The target is an acetyltransferase, or possibly one domain of it. Its binding site combines a largely nonpolar patch of beta strands with a neighbouring loop and helix, and has charged residues at the edges.

Target sequence: MTESPAPRTTTVTVTDEGDRFEARTDDGVVAGFAAYVREPGKVIFTHTEVDPAFEGKGIGSALAAGALDQVRASGERVVPLCPFIRAYIERHPDYEDLTRR

The starting design is a helical minibinder of 87 residues: MSRREQIRFWKRQLERIVREMQRAHREFQRYPELRRRYPEIDEQFDVFMDFYEGELRRSENVELLRLFYFYFVDFVREIRRILREAQ

The two are predicted to dock like this:
Amino acid sequence: MTESPAPRTTTVTVTDEGDRFEARTDDGVVAGFAAYVREPGKVIFTHTEVDPAFEGKGIGSALAAGALDQVRASGERVVPLCPFIRAYIERHPDYEDLTRR
Amino acid sequence: MSRREQIRFWKRQLERIVREMQRAHREFQRYPELRRRYPEIDEQFDVFMDFYEGELRRSENVELLRLFYFYFVDFVREIRRILREAQ
Repeated sequence: MTESPAPRTTTVTVTDEGDRFEARTDDGVVAGFAAYVREPGKVIFTHTEVDPAFEGKGIGSALAAGALDQVRASGERVVPLCPFIRAYIERHPDYEDLTRR
Repeated sequence: MSRREQIRFWKRQLERIVREMQRAHREFQRYPELRRRYPEIDEQFDVFMDFYEGELRRSENVELLRLFYFYFVDFVREIRRILREAQ
């Protein structure tokens, strides 16, 4: 009995590892990460990778949203120096207030 | 090398690469067709310069200084590669 395939985003949990946010699948695979440097009052996103095996599955969007939501919850600001996080914020203006000085 | 010496060293390296980044970007801006083809270059330049002037040049975080020196080097090399396509 084969399930009817539908396009799926892969469910990931986004966790702060102290030097990067990681997106992990239900089976524990790190599908991507957003590296950062933390300074007083802000998180400086420096480099983002999504594993090529997970491209087109919504991992990048889930990673960015999860990381930005956690930074917002901490009361910190965001310096989006990596192009991926910056482009995500540009397309999701609800996060633009995190980049204000 | 002491921490203070490392800070001075990387700040000097950053000053040098920022000047080269500005020169490369000015040359890039002379080619409207390249600016349309690679619109991310103007945006990335503005982001890097805002970060440098607003925060990085005053930082005492050696890891941050060194990391961004190499990011700026890579960005300059990317701009220079694009300029060679126009020549």

All structures and binding effects here are computed, so read them as predictions rather than measurements. Each variant makes one swap in the binder and is compared with the current lead, the best design up to that point.

Is p.Tyr71Val, in the binder's fourth helix, favourable or unfavourable for binding?

Prediction: Favourable, and the variant becomes the current lead. Binder Tyr71 rests against target Thr46, whereas the smaller valine has no lasting contact with the target. Losing a contact does not explain the gain, though the bulky ring may fit awkwardly here.

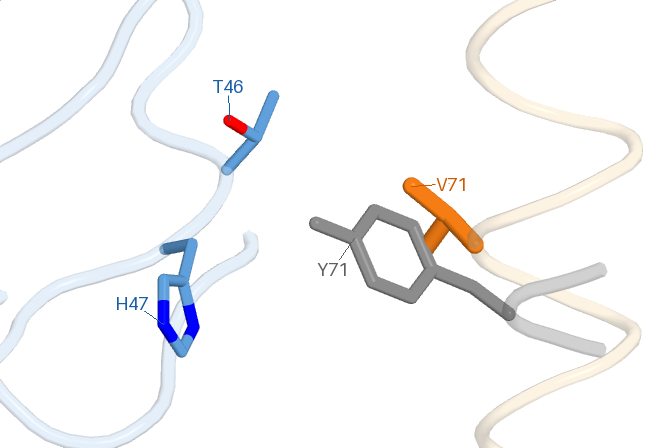
The p.Tyr71Val swap beside target Thr46 and His47, with the old side chain in gray, the new one in orange and target residues in blue. Here and below, any dashes link polar atoms that lie close in one sampled model; the text counts only contacts that most of the models share.

Does p.Glu55Pro, in a binder loop, weaken or strengthen the grip on the target?

Prediction: It weakens it, so the glutamate stays. Binder Glu55 forms a salt bridge with target Lys42, while proline finds no steady partner. Binder Leu67 gains packing against target Val37, evidently without compensating. The cost may come from losing the bridge with no replacement, or from proline restricting the loop's backbone.

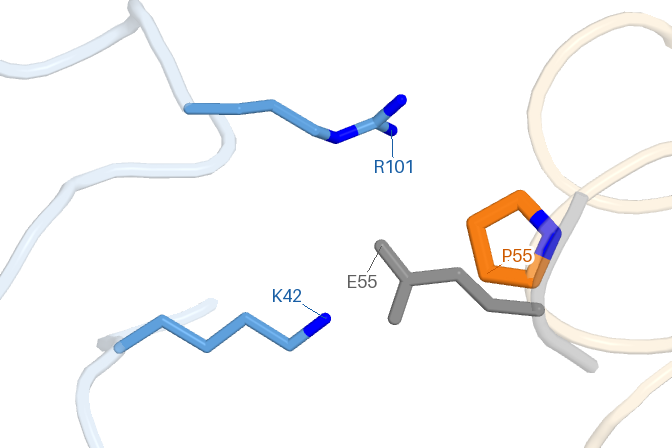
The p.Glu55Pro swap, with target Lys42 and Arg101.

Does the p.Phe68Tyr variant, altered in the fourth helix, show enhanced affinity over the current lead?

Prediction: No, greatly diminished, and the swap is dropped. Binder Phe68 lies against target Thr46 and Leu81. With tyrosine, the binder cannot be placed reliably on the target, so its contacts are unknown. Plausibly the added hydroxyl lacks room, or is buried without a hydrogen-bond partner.

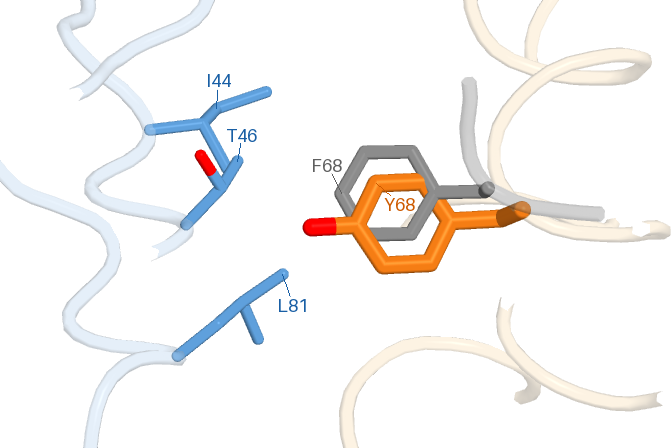
The p.Phe68Tyr swap, with target Ile44, Thr46 and Leu81.

Is binding increased, decreased or unchanged by p.Phe48Tyr, in the binder's third helix?

Prediction: Increased, and this variant takes over as the current lead. Both rings only graze target Leu81, so the contacts do not account for the improvement. The hydroxyl may suit a partly exposed position at the rim of the interface.

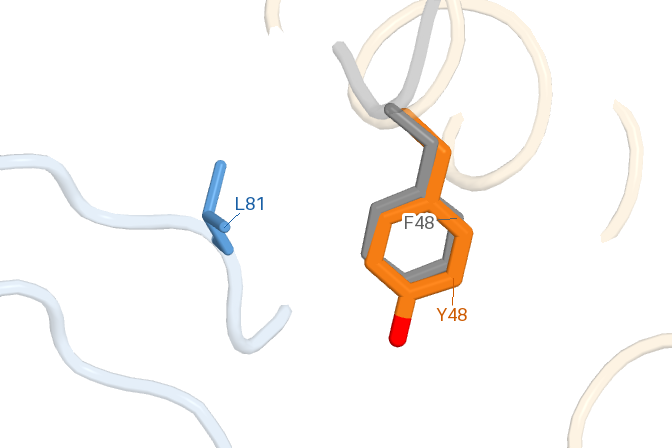
The p.Phe48Tyr swap beside target Leu81.

If p.Gln44Trp were made in the third helix, would the binder lose grip on the target?

Prediction: Yes, its grip would loosen, so the current lead stands. Binder Gln44 hydrogen-bonds to target Arg86 and the backbone of target Leu81, and leans on target Pro83. Tryptophan spreads across target Leu81, Cys82, Pro83 and Arg86 but makes neither bond. Elsewhere, binder Leu64 and Leu67 gain contact with target Ile44 and Thr46 respectively, while binder Val47 loses target Leu81. Broader packing apparently cannot replace the amide's hydrogen bonds.

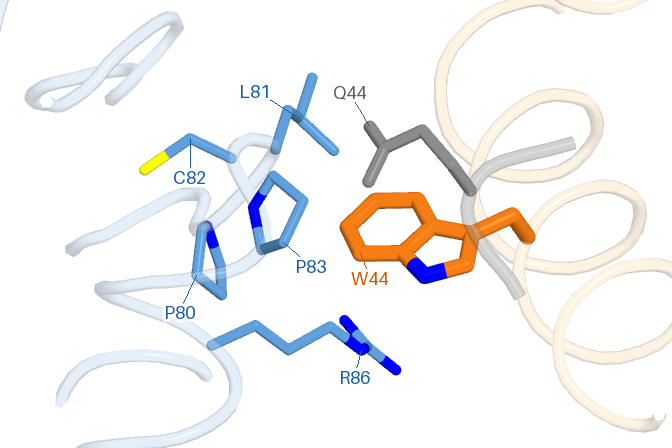
The p.Gln44Trp swap, with target Pro80, Leu81, Cys82, Pro83 and Arg86.

Is p.Phe51Ile, also in the third helix, favourable or unfavourable for binding?

Prediction: Strongly unfavourable, and the swap is not kept. Binder Phe51 covers a hydrophobic patch formed by target Ile44, Val79 and Leu81. The isoleucine variant yields no trustworthy bound arrangement. Although also nonpolar, its shorter, branched side chain probably cannot span the patch as the ring does.

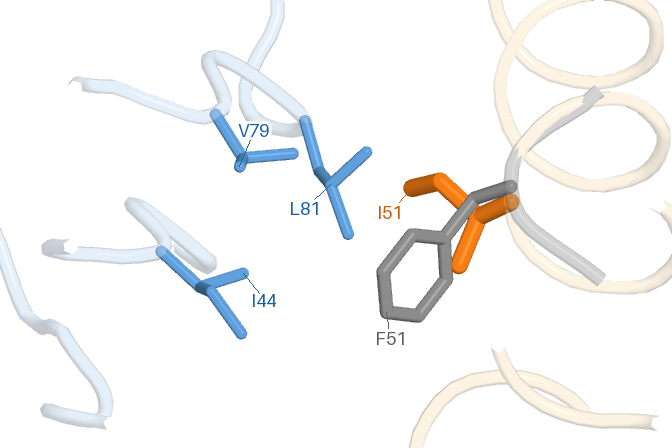
The p.Phe51Ile variant laid onto the earlier design's pose, with target Ile44, Val79 and Leu81.

Does p.Gln44Phe weaken or strengthen the binder's grip?

Prediction: It weakens it severely, and binder Gln44 stays. Phenylalanine keeps the contact with target Pro83 but gives up the hydrogen bonds to target Leu81 and Arg86. It also lacks tryptophan's wider packing, which may be why the penalty is larger.

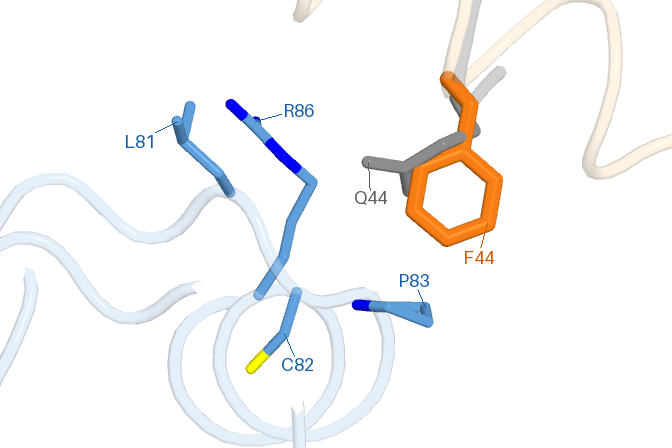
The p.Gln44Phe swap, with target Leu81, Cys82, Pro83 and Arg86.

Does the p.Leu67Val variant, altered in the fourth helix, show enhanced affinity over the current lead?

Prediction: Yes, greatly enhanced, making it the current lead. Binder Leu67 only brushes target Val37, whereas valine settles against both Val37 and Thr46. A compact side chain that branches near the backbone may let the helix sit more snugly on the strands. The gain comes even though binder Glu55 now lies near the similarly charged target Glu39.

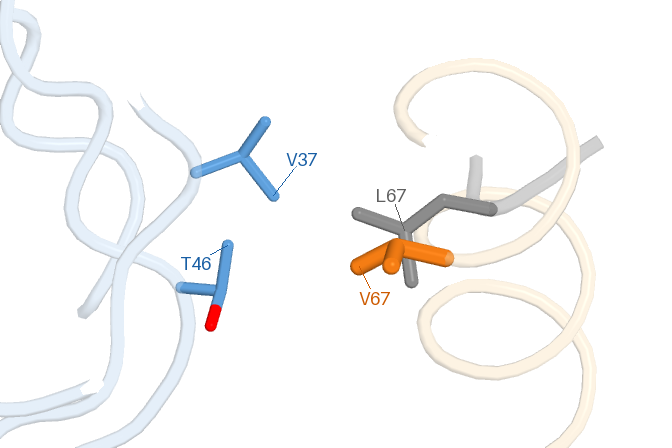
The p.Leu67Val swap beside target Val37 and Thr46.

Is binding increased, decreased or unchanged by p.Leu64His, in the same helix?

Prediction: Sharply decreased, so the leucine remains. Binder Leu64 sits against target Val37 and Ile44. Histidine keeps Val37 but leaves Ile44 to touch and hydrogen-bond to target Glu39. Binder Asn61 loses its own bond to Glu39 and binder Phe51 loses target Val79, although binder Phe68 gains target Val37. The polar ring seems to trade away useful hydrophobic packing while displacing an existing hydrogen bond.

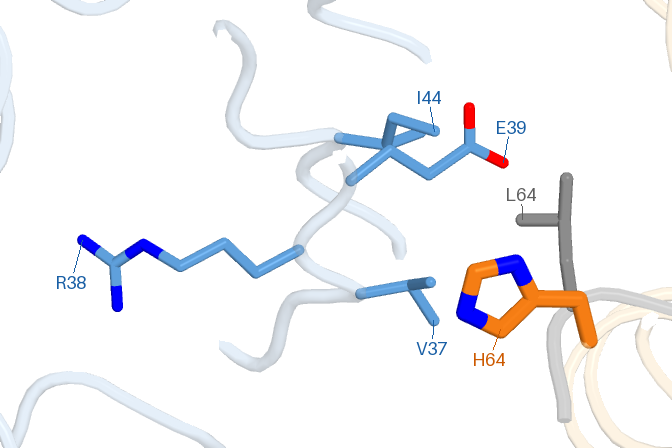
The p.Leu64His swap, with target Val37, Arg38, Glu39 and Ile44.

If the p.Tyr48Ile variant were made, would it lose grip on the target?

Prediction: Yes, its grip would loosen greatly, so binder Tyr48 is retained. Only a glancing contact with target Leu81 disappears, which hardly explains so large an effect. An aromatic ring here may support the binder's own structure.

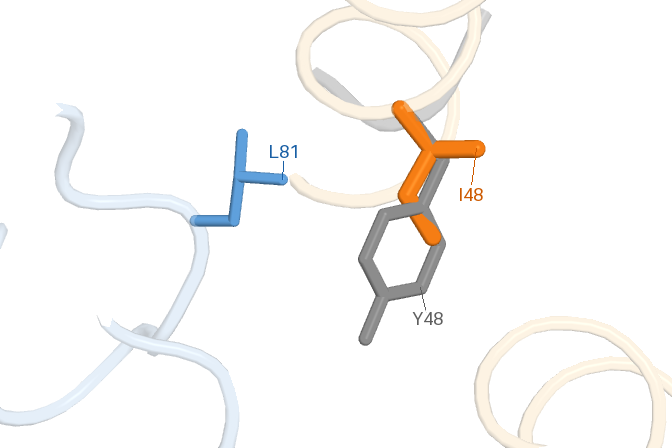
The p.Tyr48Ile swap beside target Leu81.

Is the loop swap p.Glu55Tyr favourable or unfavourable for binding?

Prediction: Neither; it looks neutral, and the current lead stands. Binder Glu55 pairs with target Lys42 but sits near the negative target Glu39. Tyrosine gives up both the attraction and the repulsion, and instead hydrogen-bonds to Glu39 and rests against it. These changes appear to balance, so the salt bridge seems replaceable by a residue that, unlike proline, brings contacts of its own.

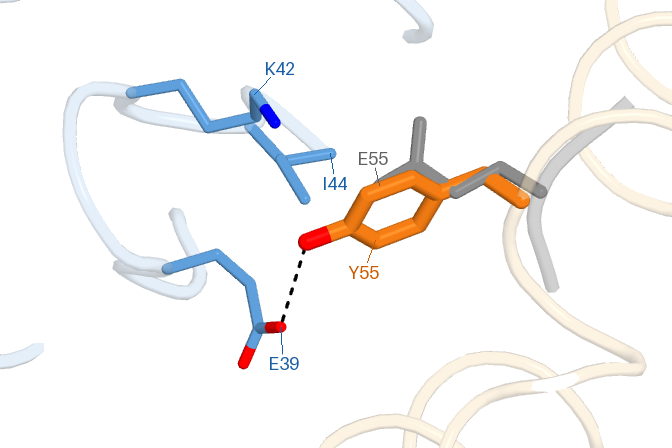
The p.Glu55Tyr swap, with target Glu39, Lys42 and Ile44.

Does p.Val47Tyr, in the third helix, weaken or strengthen the grip?

Prediction: Neither, the grip is essentially unchanged, and the swap is not carried forward. Binder Val47 touches target Leu81 and Arg86, while tyrosine touches only Arg86. A broad ring against the arginine may make up for the lost leucine contact.

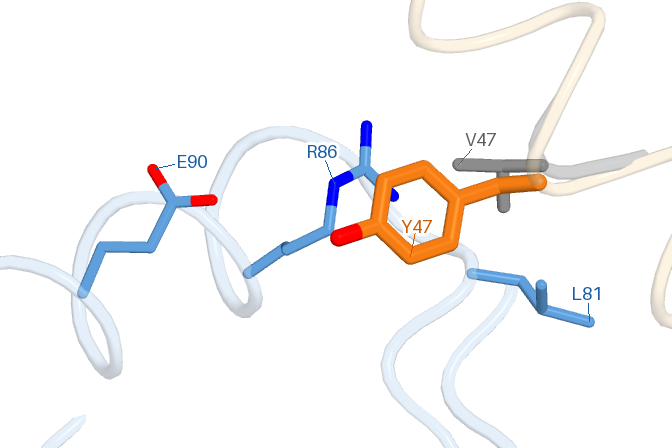
The p.Val47Tyr swap, with target Leu81, Arg86 and Glu90.

Does the p.Glu43Tyr variant, altered in the third helix, show enhanced affinity over the current lead?

Prediction: No, diminished, so the glutamate is kept. Binder Glu43 forms a salt bridge with target Arg86, close to the like charge of target Glu90. Tyrosine lies against both and hydrogen-bonds to Glu90. The charge pair is apparently worth more than these new contacts and the relief from repulsion together.

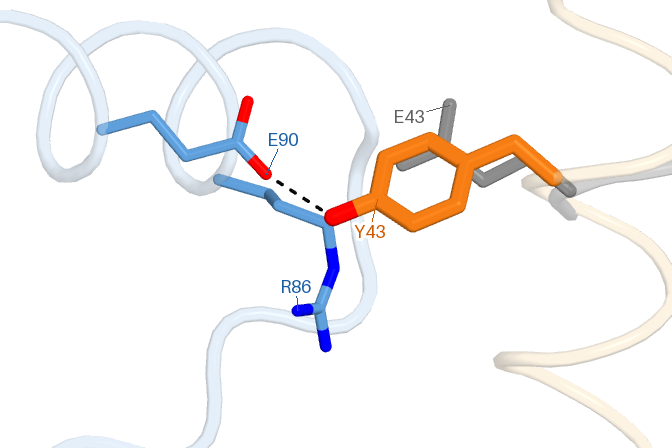
The p.Glu43Tyr swap beside target Arg86 and Glu90.

Is binding increased, decreased or unchanged by p.Ser59Lys, in a binder loop?

Prediction: Decreased, and the serine stays. Binder Ser59 scarcely reaches target Glu39. Lysine runs alongside that glutamate and forms a salt bridge with it, but also brings positive charge near target Lys42. That repulsion, perhaps with the cost of immobilising a long side chain, may outweigh the bridge.

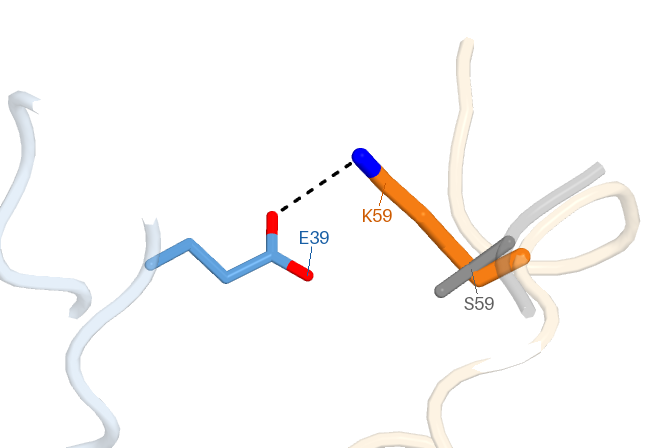
The p.Ser59Lys swap beside target Glu39.

If the p.Gln44Arg variant were made, would it lose grip on the target?

Prediction: Yes, its grip would be far looser, so the current lead is unchanged. Arginine still touches target Pro83, and binder Tyr48 gains packing against target Leu81, but the hydrogen bonds to the Leu81 backbone and target Arg86 are gone. Glutamine's amide can both donate and accept hydrogen bonds, which the side chains of arginine, tryptophan and phenylalanine cannot match. A positive charge near Arg86 probably adds to the cost.

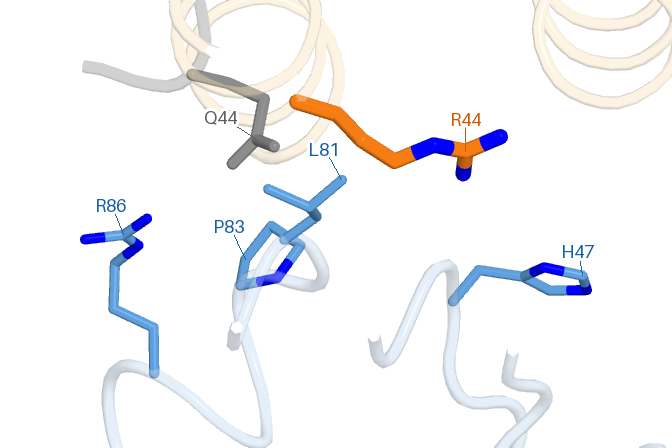
The p.Gln44Arg swap, with target His47, Leu81, Pro83 and Arg86.

Is p.Asn61Asp, in the loop before the fourth helix, favourable or unfavourable for binding?

Prediction: Highly unfavourable, and the swap is discarded. Binder Asn61 hydrogen-bonds to target Glu39. Aspartate has nearly the same shape but lacks the donor group and sets a negative charge beside the glutamate. Turning an attraction into a repulsion is the likely cause.

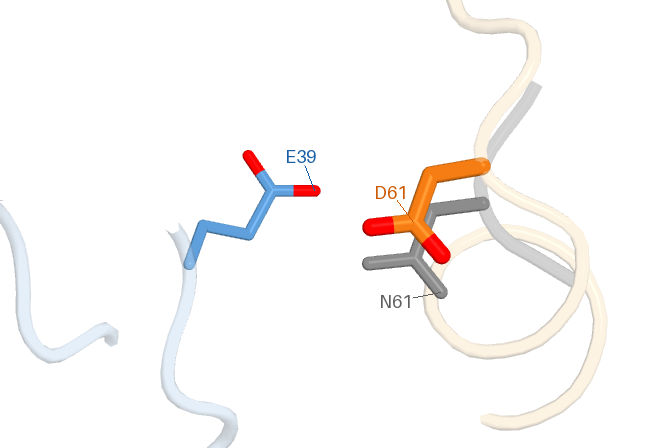
The p.Asn61Asp swap beside target Glu39.

Does p.Phe51Gln weaken or strengthen the binder's grip?

Prediction: It weakens it greatly, so binder Phe51 remains. Glutamine keeps contact with target Leu81 but loses target Ile44 and Val79, and its polar amide is a poor match for this oily surface. Together with the isoleucine result, this suggests that the position needs both breadth and hydrophobicity.

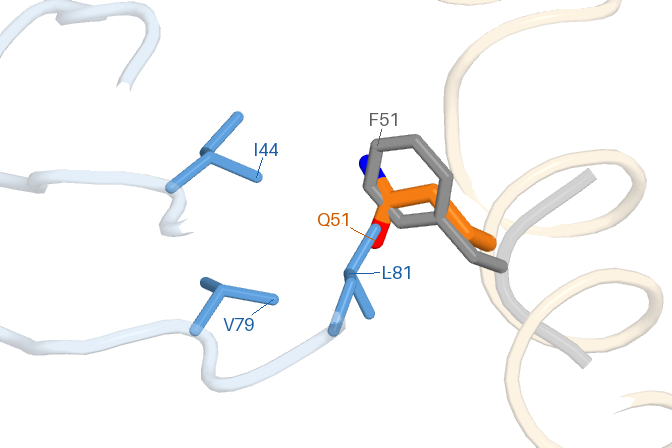
The p.Phe51Gln swap, with target Ile44, Val79 and Leu81.

Does the p.Asp74Ser variant, altered in the fourth helix, show enhanced affinity over the current lead?

Prediction: No, comparable, and the swap is not adopted. Neither side chain makes a persistent contact with the target, which fits a neutral result. Binder Phe51 loses its contact with target Val79 at no evident cost, hinting that this contact alone is dispensable.

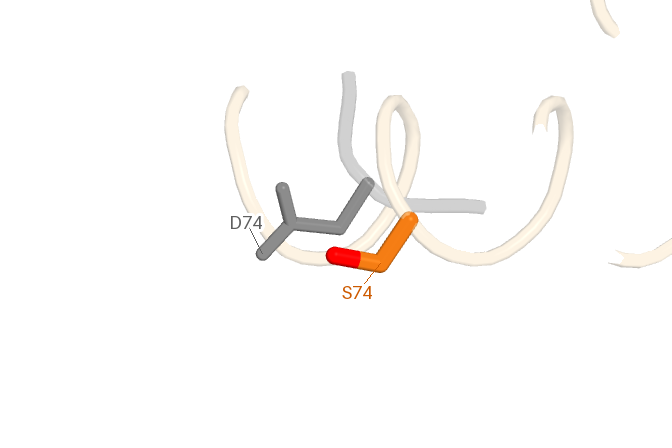
The p.Asp74Ser swap, with no target residue close enough to be drawn.

Is binding increased, decreased or unchanged by p.Phe68Leu?

Prediction: Increased, and the variant becomes the current lead. Before the swap, binder Phe68 touches target Ile44, Thr46 and Leu81. Leucine keeps only Leu81, while binder Glu63 comes to rest on target Val37. Since the larger, more polar tyrosine fares much worse here, space may be tight, and a smaller nonpolar residue may let the helix settle better.

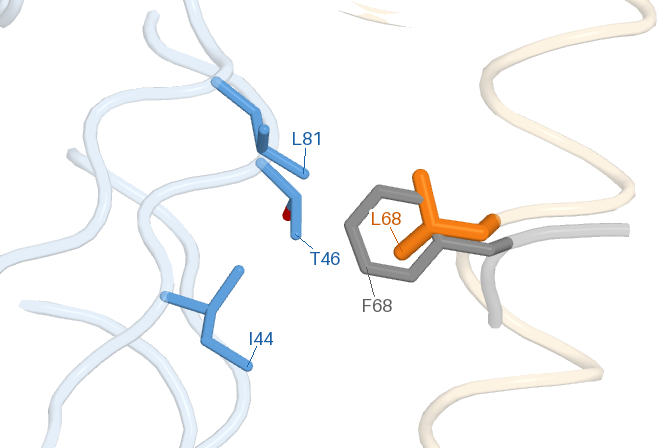
The p.Phe68Leu swap, with target Ile44, Thr46 and Leu81.

The best design overall carries p.Phe48Tyr + p.Leu67Val + p.Phe68Leu + p.Tyr71Val. It is predicted to bind far better than the starting design, and its interface is modelled with confidence.

Final sequence: MSRREQIRFWKRQLERIVREMQRAHREFQRYPELRRRYPEIDEQFDVYMDFYEGELRRSENVELLRVLYFVFVDFVREIRRILREAQ

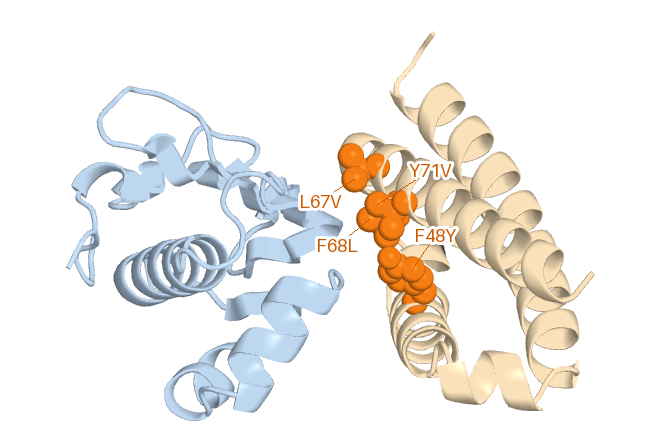
The whole final complex, with the target in pale blue, the binder in pale orange and the side chains that differ from the start as orange spheres.

Against this target, the predictions favour a closely fitted hydrophobic centre. The binder's third helix supplies a broad nonpolar ring, Phe51, over target Ile44, Val79 and Leu81. Binder position 48 does best with an aromatic residue, preferably tyrosine, while position 47 accepts valine or tyrosine. The fourth helix favours aliphatic side chains: binder Leu64 on target Val37 and Ile44, binder Val67 on target Val37 and Thr46, binder Leu68 on target Leu81, and valine rather than tyrosine at binder position 71.

Around that centre, the predictions favour specific polar partners: binder Gln44 for target Arg86 and the Leu81 backbone, binder Glu43 for the charge of Arg86, and binder Asn61 as a neutral donor to target Glu39. Binder position 55 can use glutamate to engage target Lys42 or tyrosine to engage target Glu39. The binder changes they disfavour are trading the polar bonds at 43 or 44 for bulk, removing the ring at 48 or 51, introducing polar groups at 51, 64 or 68, and placing proline at 55, lysine at 59 or a negative charge at 61.